A nanobody against a multidrug transporter from a Desulfobacteraceae bacterium

The starting design is a 118-residue nanobody that lies against its target using CDR2, CDR3 and a good part of its framework. The target is a multidrug transporter from a Desulfobacteraceae bacterium, or possibly one domain of it. Nothing here was measured: every structure and outcome comes from computational prediction.

Target sequence: MEVNKADWKKFRNSLEMWRERYLKRKNNEIRAILGSKDLDETGKFWNIAEFQKTEIKKLRNCLDNYTRSNMTLHMALMKEYGMIDPEDIREFSVEMQKHIERIPFS

Starting nanobody: QVQLVESGGGLVQAGGSLRLSCVVSGSTLIGNQVGWYRQAPGKQRELVAAITSGGVILYVDSVKGRFTISKDNAKKTVYLQMNSLKPEDTADYFCNLGFGYGPGEEVWGQGTQVTVSS

Folding the sequences together gives this model.
């Protein structure tokens, strides 16, 4: 499906803000692990490593290899992973919103 | 000089099955995004199924449960198993490879026609 030029431009212009907002949350989760009273240093280190391993996969799925042709797929993933929310999606055309809804995760 | 060649299309009765193949040359499938798209006469091309660079598999709702996308990294081949075919699945089916970090480059195959008769 080819998205219109306005939606494509909006998508490209939004990616940095979406990424930074998401990473701010994820970095705060890392700070919480470091501050845990229930983990020793070994536990903190390996919990962060496992957390980052999972989050790196999500970031790559959302942000790598995006094109105008697969933009809808990337937005559906971003929604599923919580990188964007319904308010962000409402900024796009109704056609775009409908196409995203056609890619279910459950 | 990345090239994608689809095969396996044809004429099939409703309820039947077909398996599409897409052979990729000049690139690896590992770390890249692959997908199947289709275009019916007079309509825009639409996503059917994809495997993301991280290995997540996605389907549009109209084919979920009936179609299965898979790949063989060693053979550089992407597959689409299409079961319980319906006349509305009639379309030209295109393989797509997306690669690069951030904004991606993509390559399309020539397409393979699937016709589902009632």
């Amino acid at each position: 499906m080819e998205v219109n030029k306005a939606d494509w431009k909006k998508f490209r212009n939004s990616l940095e803000m979406w990424r930074e907002r998401y990473l701010k949350r994820k970095n705060n989760e890392i700070r919480a692990i470091l501050g845990s009273k229930d983990l020793d240093e070994t536990g903190k280190f390996w919990n962060i490593a496992e957390f980052q391993k999972t989050e790196i996969k999500k970031l790559r799925n959302c942000l790598d290899n995006y094109t105008r042709s697969n933009m809808t797929l990337h937005m559906a993933l971003m929604k599923e992973y919580g990188m964007i929310d319904p308010e962000d999606i409402r900024e796009f055309s109704v056609e775009m919103q409908k196409h995203i809804e056609r890619i279910p995760f459950s | 000089q990345v090239q994608l060649v689809e095969s396996g299309g044809g004429l099939v009765q409703a309820g039947g099955s077909l398996r599409l193949s897409c052979v990729v040359s000049g690139s690896t499938l590992i770390g890249n995004q692959v997908g199947w798209y289709r275009q019916a006469p007079g309509k825009q091309r639409e996503l059917v199924a994809a495997i993301t660079s991280g290995g997540v598999i996605l389907y549009v709702d109209s084919v979920k449960g009936r179609f299965t996308i898979s790949k063989d990294n060693a053979k550089k081949t992407v597959y689409l198993q299409m079961n319980s075919l319906k006349p509305e699945d009639t379309a030209d089916y295109f393989c797509n490879l997306g690669f690069g970090y951030g904004p991606g480059e993509e390559v399309w195959g020539q397409g393979t026609q699937v016709t589902v008769s009632s």

Residues are numbered sequentially along each chain, with no antibody numbering scheme. The binder's CDR3 runs alongside a target loop spanning Asp64 to Asn70. Its Gly100, Gly102 and Gly104 make main-chain hydrogen bonds with the target's Asn65 and Tyr66, while its Glu106 hydrogen bonds to Thr67 and Ser69. In CDR2, Thr52 and Gly54 hydrogen bond to the target's helical Asn61, and Leu58 rests on a hydrophobic patch formed by the target's Leu73, Leu77, Ile103 and Phe105. Framework Leu47 shares that patch, and framework Asp61 and Lys64 hold the target's C-terminal tail.

Each design makes a replacement in the binder and is compared with the baseline, meaning the best design up to that point.

Gly104Ala, in CDR3, underperforms the starting design in silico. The glycine makes a main-chain hydrogen bond with the target's Tyr66, and with alanine there the model cannot place the nanobody with confidence. Alanine has the same backbone bonding groups, so the trouble is probably the space its methyl needs or the backbone angles it disfavors.

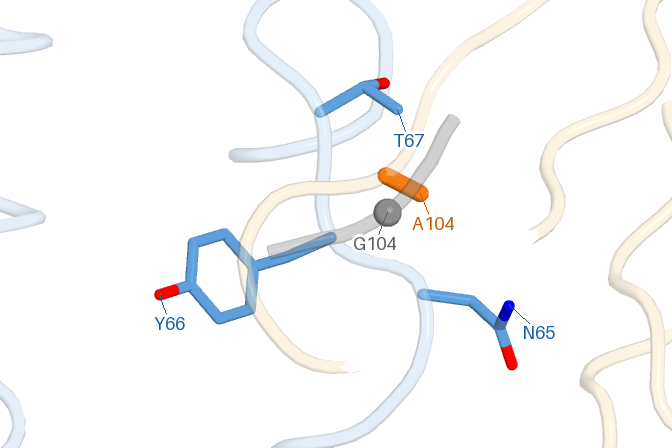
Gly104Ala beside the target's Asn65, Tyr66 and Thr67, with the old residue in gray, the new one in orange and the target in blue. These views use one predicted model apiece and draw its polar contacts as dashes; the description keeps to bonds found in a majority of the models.

Gly104Val also underperforms in silico. The main-chain bond to the target's Tyr66 again gives way to an uncertain docking. Valine branches right next to the backbone, so it would be expected to meet the same constraints as alanine.

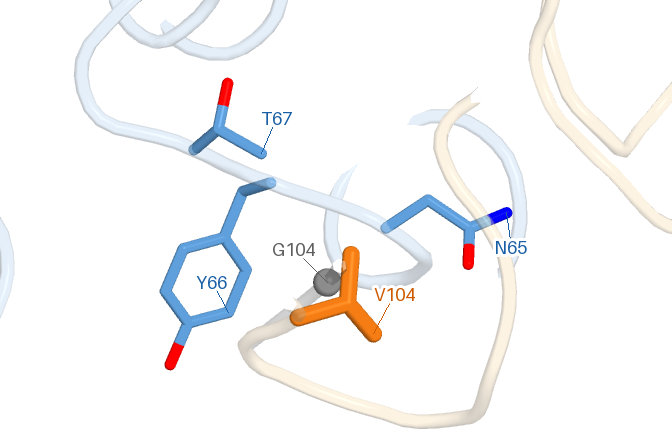
Gly104Val with the target's Asn65, Tyr66 and Thr67.

Further along CDR3, Glu106Trp gives a design that underperforms the baseline in silico. The glutamate packs against the target's Thr67 and hydrogen bonds to both Thr67 and Ser69, whereas the tryptophan version has no dependable predicted arrangement. A carboxylate is a natural partner for these small hydroxyl-bearing residues, and a bulky indole probably cannot stand in for it.

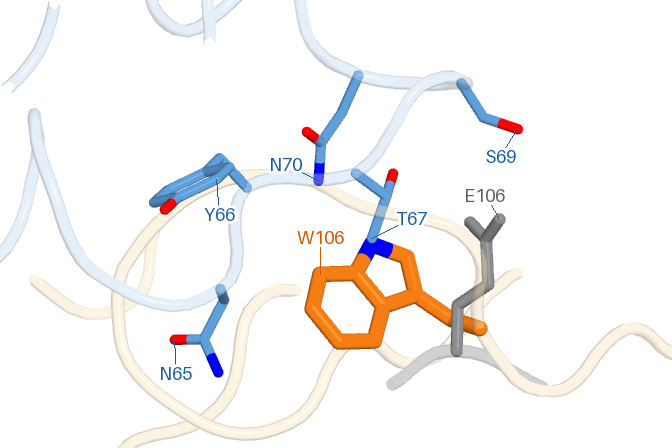
Glu106Trp, laid onto the earlier design's pose, with the target's Asn65, Tyr66, Thr67, Ser69 and Asn70.

In CDR2, Gly54Tyr outperforms the baseline in silico. The glycine offers only a backbone hydrogen bond to the target's Asn61. Tyrosine keeps that bond and packs against Arg60 and Asn61, and the neighboring binder residue Ser53 gains a hydrogen bond to the target's Asn65. There seems to be room here for a side chain to cover more of the helix without disturbing the backbone. Tyr54 is carried forward.

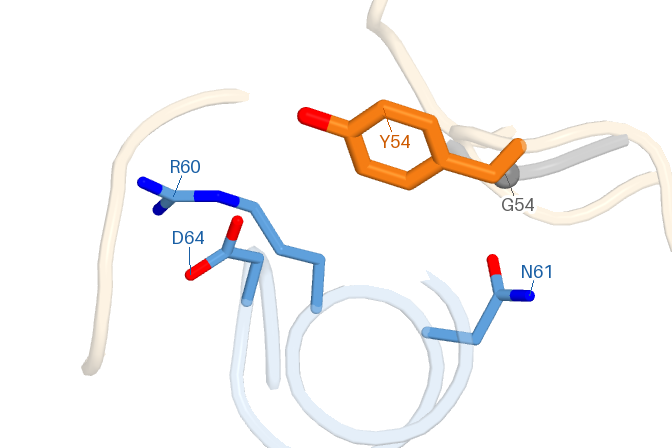
Gly54Tyr with the target's Arg60, Asn61 and Asp64.

Leu58Phe, also in CDR2, underperforms the new baseline in silico by a wide margin. Leucine contacts the target's Leu73, Leu77, Ile103 and Phe105, but with phenylalanine the prediction fails to settle on a complex. Both side chains are hydrophobic, which suggests that shape matters: a larger, flat ring may not sit where a branched aliphatic group does.

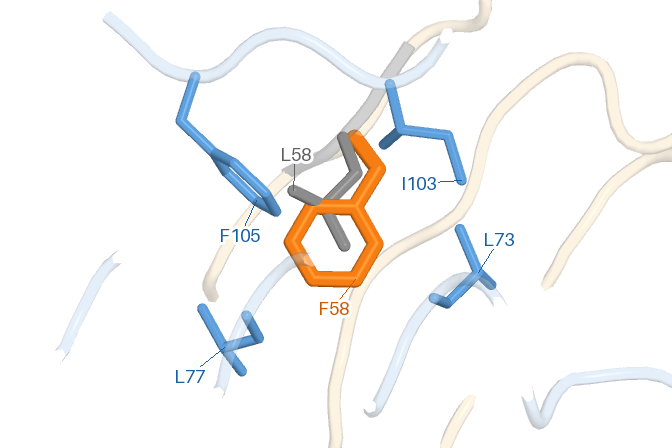
Leu58Phe with the target's Leu73, Leu77, Ile103 and Phe105.

Back in CDR3, the Gly102Thr design underperforms in silico. Gly102 pairs its backbone with those of the target's Asn65 and Tyr66, and the threonine variant cannot be positioned reliably. A branched side chain plausibly crowds this close approach or restricts the loop's conformation.

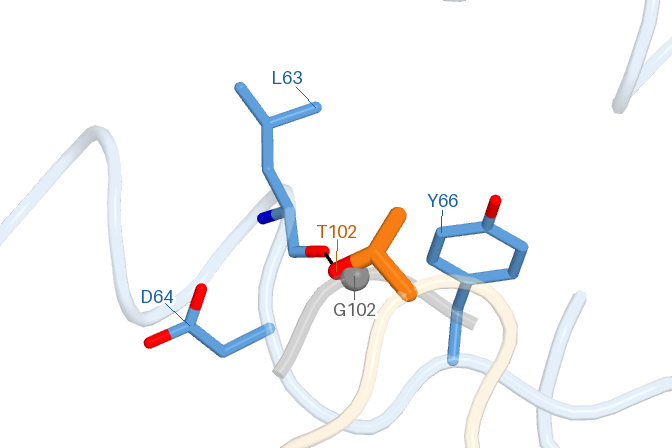
Gly102Thr with the target's Leu63, Asp64 and Tyr66.

With Gly100Tyr, the nanobody underperforms heavily in silico. The backbone of this CDR3 glycine hydrogen bonds to both the main chain and the side chain of the target's Asn65, and no trustworthy binding mode emerges after the replacement. The same swap helps at binder position 54, so the setting must matter. Here the chains probably run too close to admit a ring.

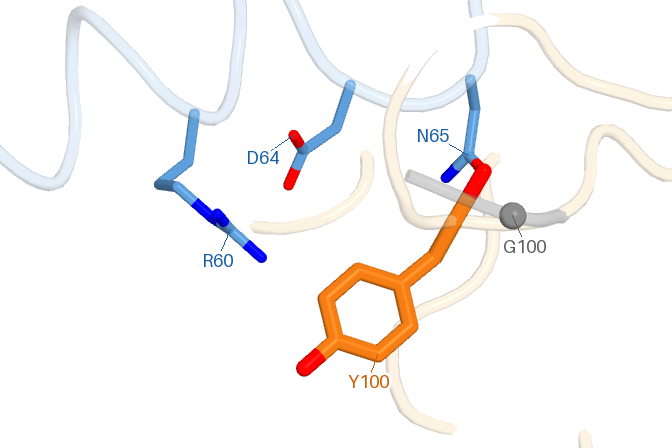
Gly100Tyr with the target's Arg60, Asp64 and Asn65.

Pro103Glu, between two of the CDR3 glycines, outperforms the baseline in silico. Proline packs only on the target's Tyr66. Glutamate keeps that contact, extends to Trp8 and adds a backbone hydrogen bond to Tyr66. The binder's Gly102 also gains a backbone bond to the target's Asp64, and its Thr52 now packs on Asn61. Removing the proline ring frees a backbone NH and relaxes the loop, which may account for the gain together with glutamate's longer reach. Glu103 joins Tyr54 in the baseline.

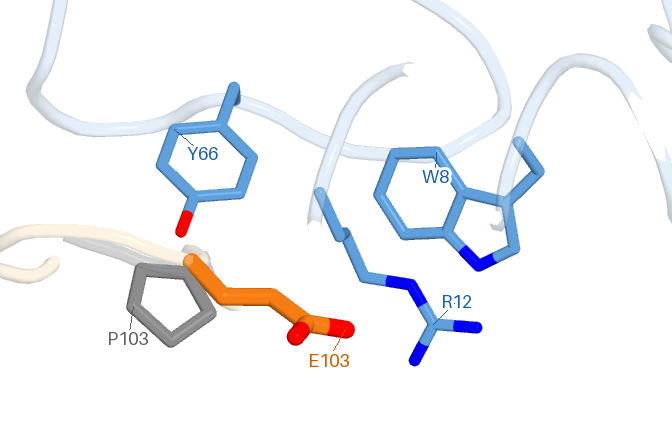
Pro103Glu with the target's Trp8, Arg12 and Tyr66.

Phe99Glu, another CDR3 replacement, underperforms in silico. The backbone of Phe99 hydrogen bonds to the target's Asn65, whereas the glutamate only grazes that residue, and the binder's Gly100 loses its main-chain pairing with Asn65 too. Since the lost bonds belong to the backbone, the effect looks indirect, as if a charged side chain here shifts the loop.

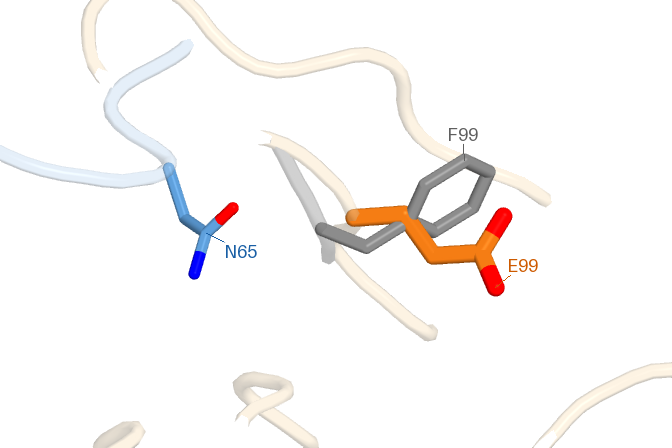
Phe99Glu with the target's Asn65.

The Gly104Trp design underperforms severely in silico. In place of the glycine's main-chain bond to the target's Tyr66, there is no arrangement the model can commit to. That is consistent with alanine and valine: a site that resists a methyl is unlikely to take an indole.

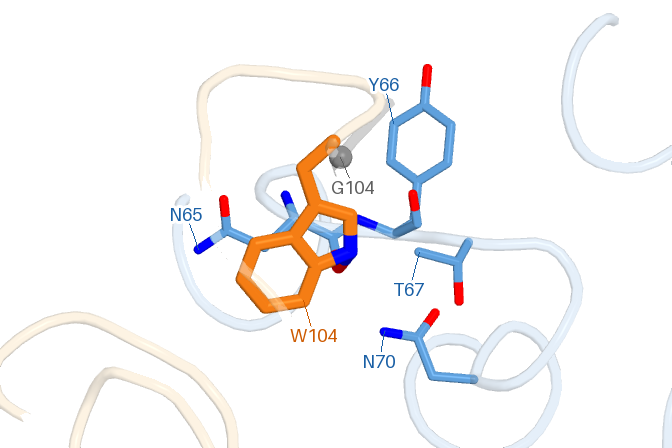
Gly104Trp with the target's Asn65, Tyr66, Thr67 and Asn70.

Gly98Ala, near the start of CDR3, outperforms the baseline in silico by a large margin. Locally little changes, as glycine brushes the target's Asn65 and alanine lightly touches Asn65, Thr67 and Asn70. The bigger difference is in CDR1, where the binder's Gln33 now hydrogen bonds to Asn70 and packs on Asn70 and Leu73, although Ser53 in CDR2 gives up its bond to Asn65. The methyl may fill a small gap or steady the base of the loop, letting Gln33 settle onto the target. Ala98 is kept alongside Tyr54 and Glu103.

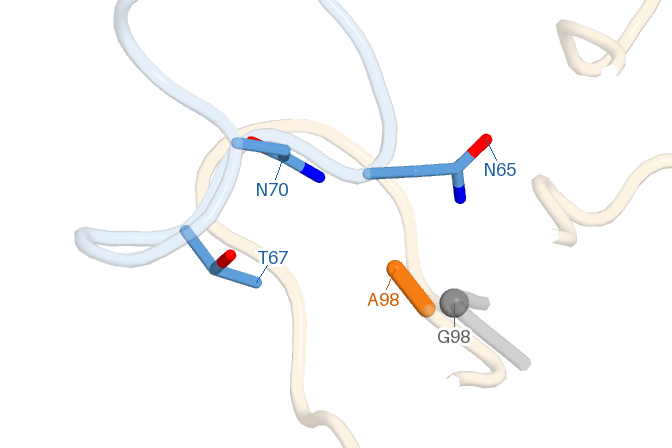
Gly98Ala with the target's Asn65, Thr67 and Asn70.

Against this baseline, Gly104Leu markedly underperforms in silico. The complex is still modelled well enough to read: the main-chain bond to the target's Tyr66 is gone, and leucine only skims Tyr66 and Thr67. The binder's Gln33 also loses its hold on Asn70 and Leu73. Taken with the other replacements here, this suggests that a side chain keeps CDR3 from lying close against the target loop.

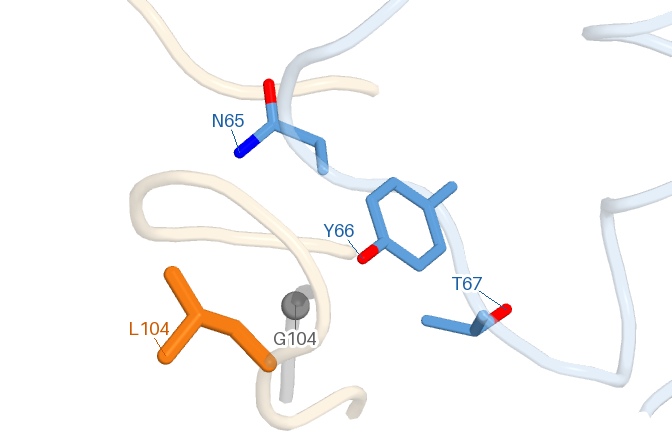
Gly104Leu with the target's Asn65, Tyr66 and Thr67.

Ala98Pro underperforms in silico. Proline packs more firmly on the target's Asn65 and Thr67 than alanine does, but the binder's Gln33 stops packing on Asn70. A salt bridge that the baseline now has between binder Glu103 and target Arg12 also disappears. The ring may constrain the loop in a way that outweighs its extra local contact.

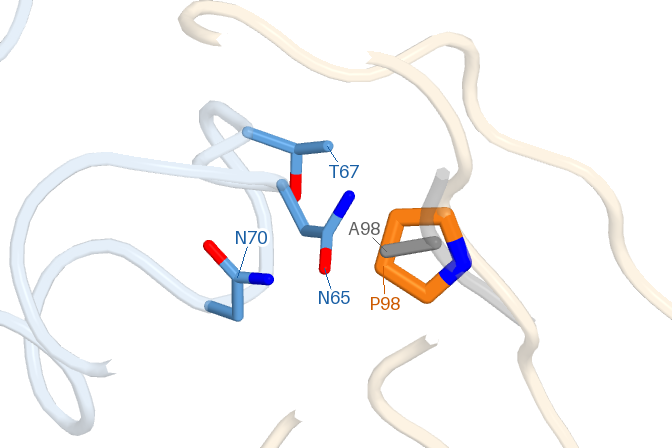
Ala98Pro with the target's Asn65, Thr67 and Asn70.

Tyr101Phe, in CDR3, performs on a par with the baseline in silico. The tyrosine hydrogen bonds to the target's Arg60 in the starting design, but by now it only packs on Asp64, and phenylalanine does the same. The hydroxyl appears dispensable. The binder's Lys64 loses its bond to the backbone of the target's Ser106, and its Glu103 loses the bridge to Arg12, at no evident cost. Tyr101 stays.

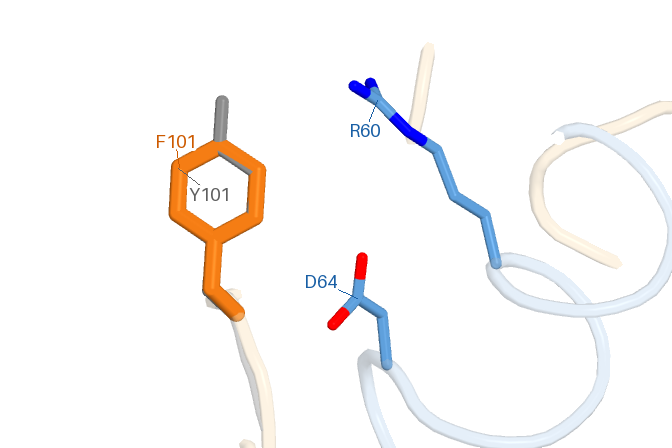
Tyr101Phe with the target's Arg60 and Asp64.

In CDR2, Tyr54Thr matches the baseline in silico. Tyrosine at this stage packs on the target's Lys57 and Arg60 and keeps its backbone bond to Asn61. Threonine preserves all of that and adds packing and a side-chain hydrogen bond with Asn61, while the binder's Ser53 loses a bond to Asn61 and the Glu103 bridge to Arg12 opens. The position evidently does not need an aromatic ring, though the baseline retains tyrosine.

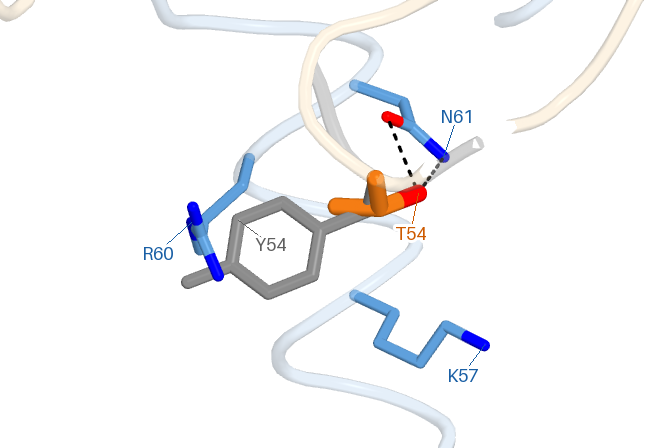
Tyr54Thr with the target's Lys57, Arg60 and Asn61.

The Leu58His design underperforms substantially in silico. Histidine still reaches the target's Leu73, Ile103 and Phe105 but misses Leu77. Its binder neighbors are affected too: Leu47 comes off Leu73 and Ile103, and Gln33 comes off Leu73, with only a new contact from Val56 to Phe105 in return. As with phenylalanine, a flat ring seems a poor fit for this patch, and histidine's polarity probably adds to the problem.

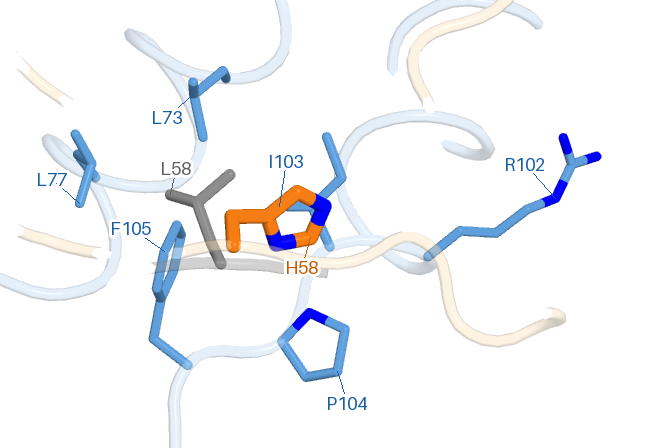
Leu58His with the target's Leu73, Leu77, Arg102, Ile103, Pro104 and Phe105.

Phe99Leu is level with the baseline in silico. Phenylalanine now has only marginal contact with the target's Asn65, as does leucine, and no other contact changes. Set beside the glutamate result, this hints that the position prefers a nonpolar side chain, perhaps to support the loop itself. Phe99 remains.

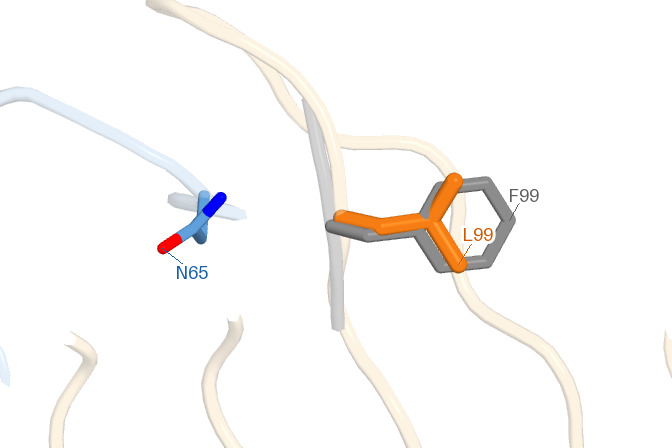
Phe99Leu with the target's Asn65.

Tyr101Pro makes no clear difference in silico. Packing on the target's Asp64 dwindles to a light touch, and the binder's Gln33 no longer packs on Asn70 or Leu73. The contacts do not explain why these losses are tolerated. The side chain at 101 seems to matter little, and the baseline is unchanged.

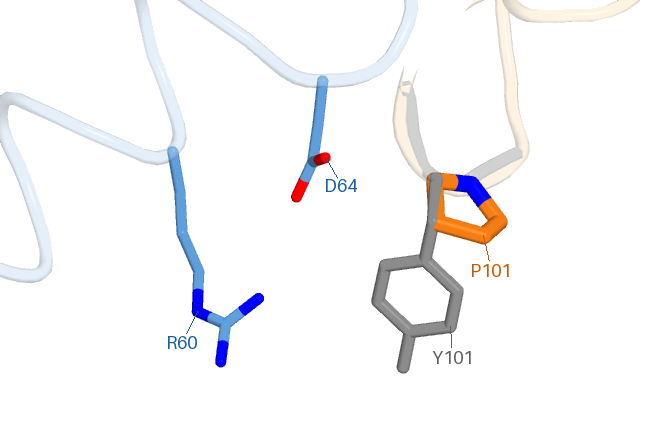
Tyr101Pro with the target's Arg60 and Asp64.

The best design overall is Gly54Tyr/Gly98Ala/Pro103Glu, which far outperforms the starting nanobody in silico and has a confidently predicted interface.

Final nanobody: QVQLVESGGGLVQAGGSLRLSCVVSGSTLIGNQVGWYRQAPGKQRELVAAITSYGVILYVDSVKGRFTISKDNAKKTVYLQMNSLKPEDTADYFCNLAFGYGEGEEVWGQGTQVTVSS

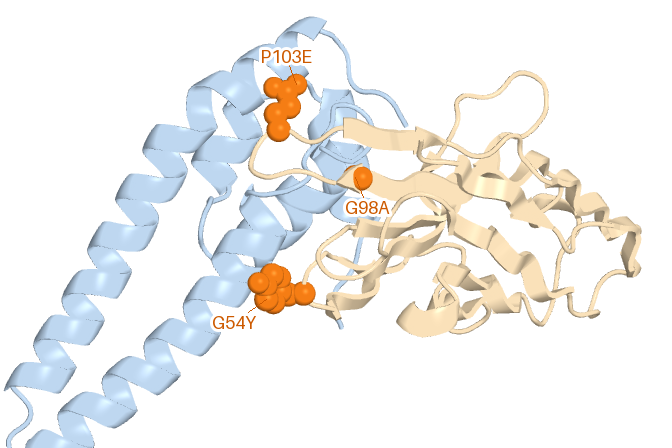
The whole final complex, with the target in pale blue, the binder in pale orange and the side chains that differ from the start as orange spheres.

Against this target, the predictions favor a CDR3 whose backbone can lie directly along the loop from Asp64 to Tyr66. That means keeping glycine at binder positions 100, 102 and 104, where every replacement tried underperforms, even alanine at 104. Position 98 is different, and does better with alanine than with glycine or proline. Glutamate is favored over proline at 103, where it reaches the target's Trp8, Tyr66 and Arg12, although the salt bridge can be lost without penalty. It is also favored over tryptophan at 106, facing Thr67 and Ser69.

On the target's hydrophobic patch, the predictions favor leucine at binder position 58 and argue strongly against the rings of phenylalanine and histidine. The binder's Leu47 and Gln33 contribute nearby, the latter hydrogen bonding to Asn70 and His74, and its Glu46 and Asp61 form salt bridges with the target's Arg102, but none of these is tested by replacement. Position 54 benefits from a side chain that covers the helix around Lys57, Arg60 and Asn61, with tyrosine and threonine doing equally well. The most freedom is at 101, which accepts tyrosine, phenylalanine or proline, and at 99, which accepts phenylalanine or leucine but does worse with glutamate.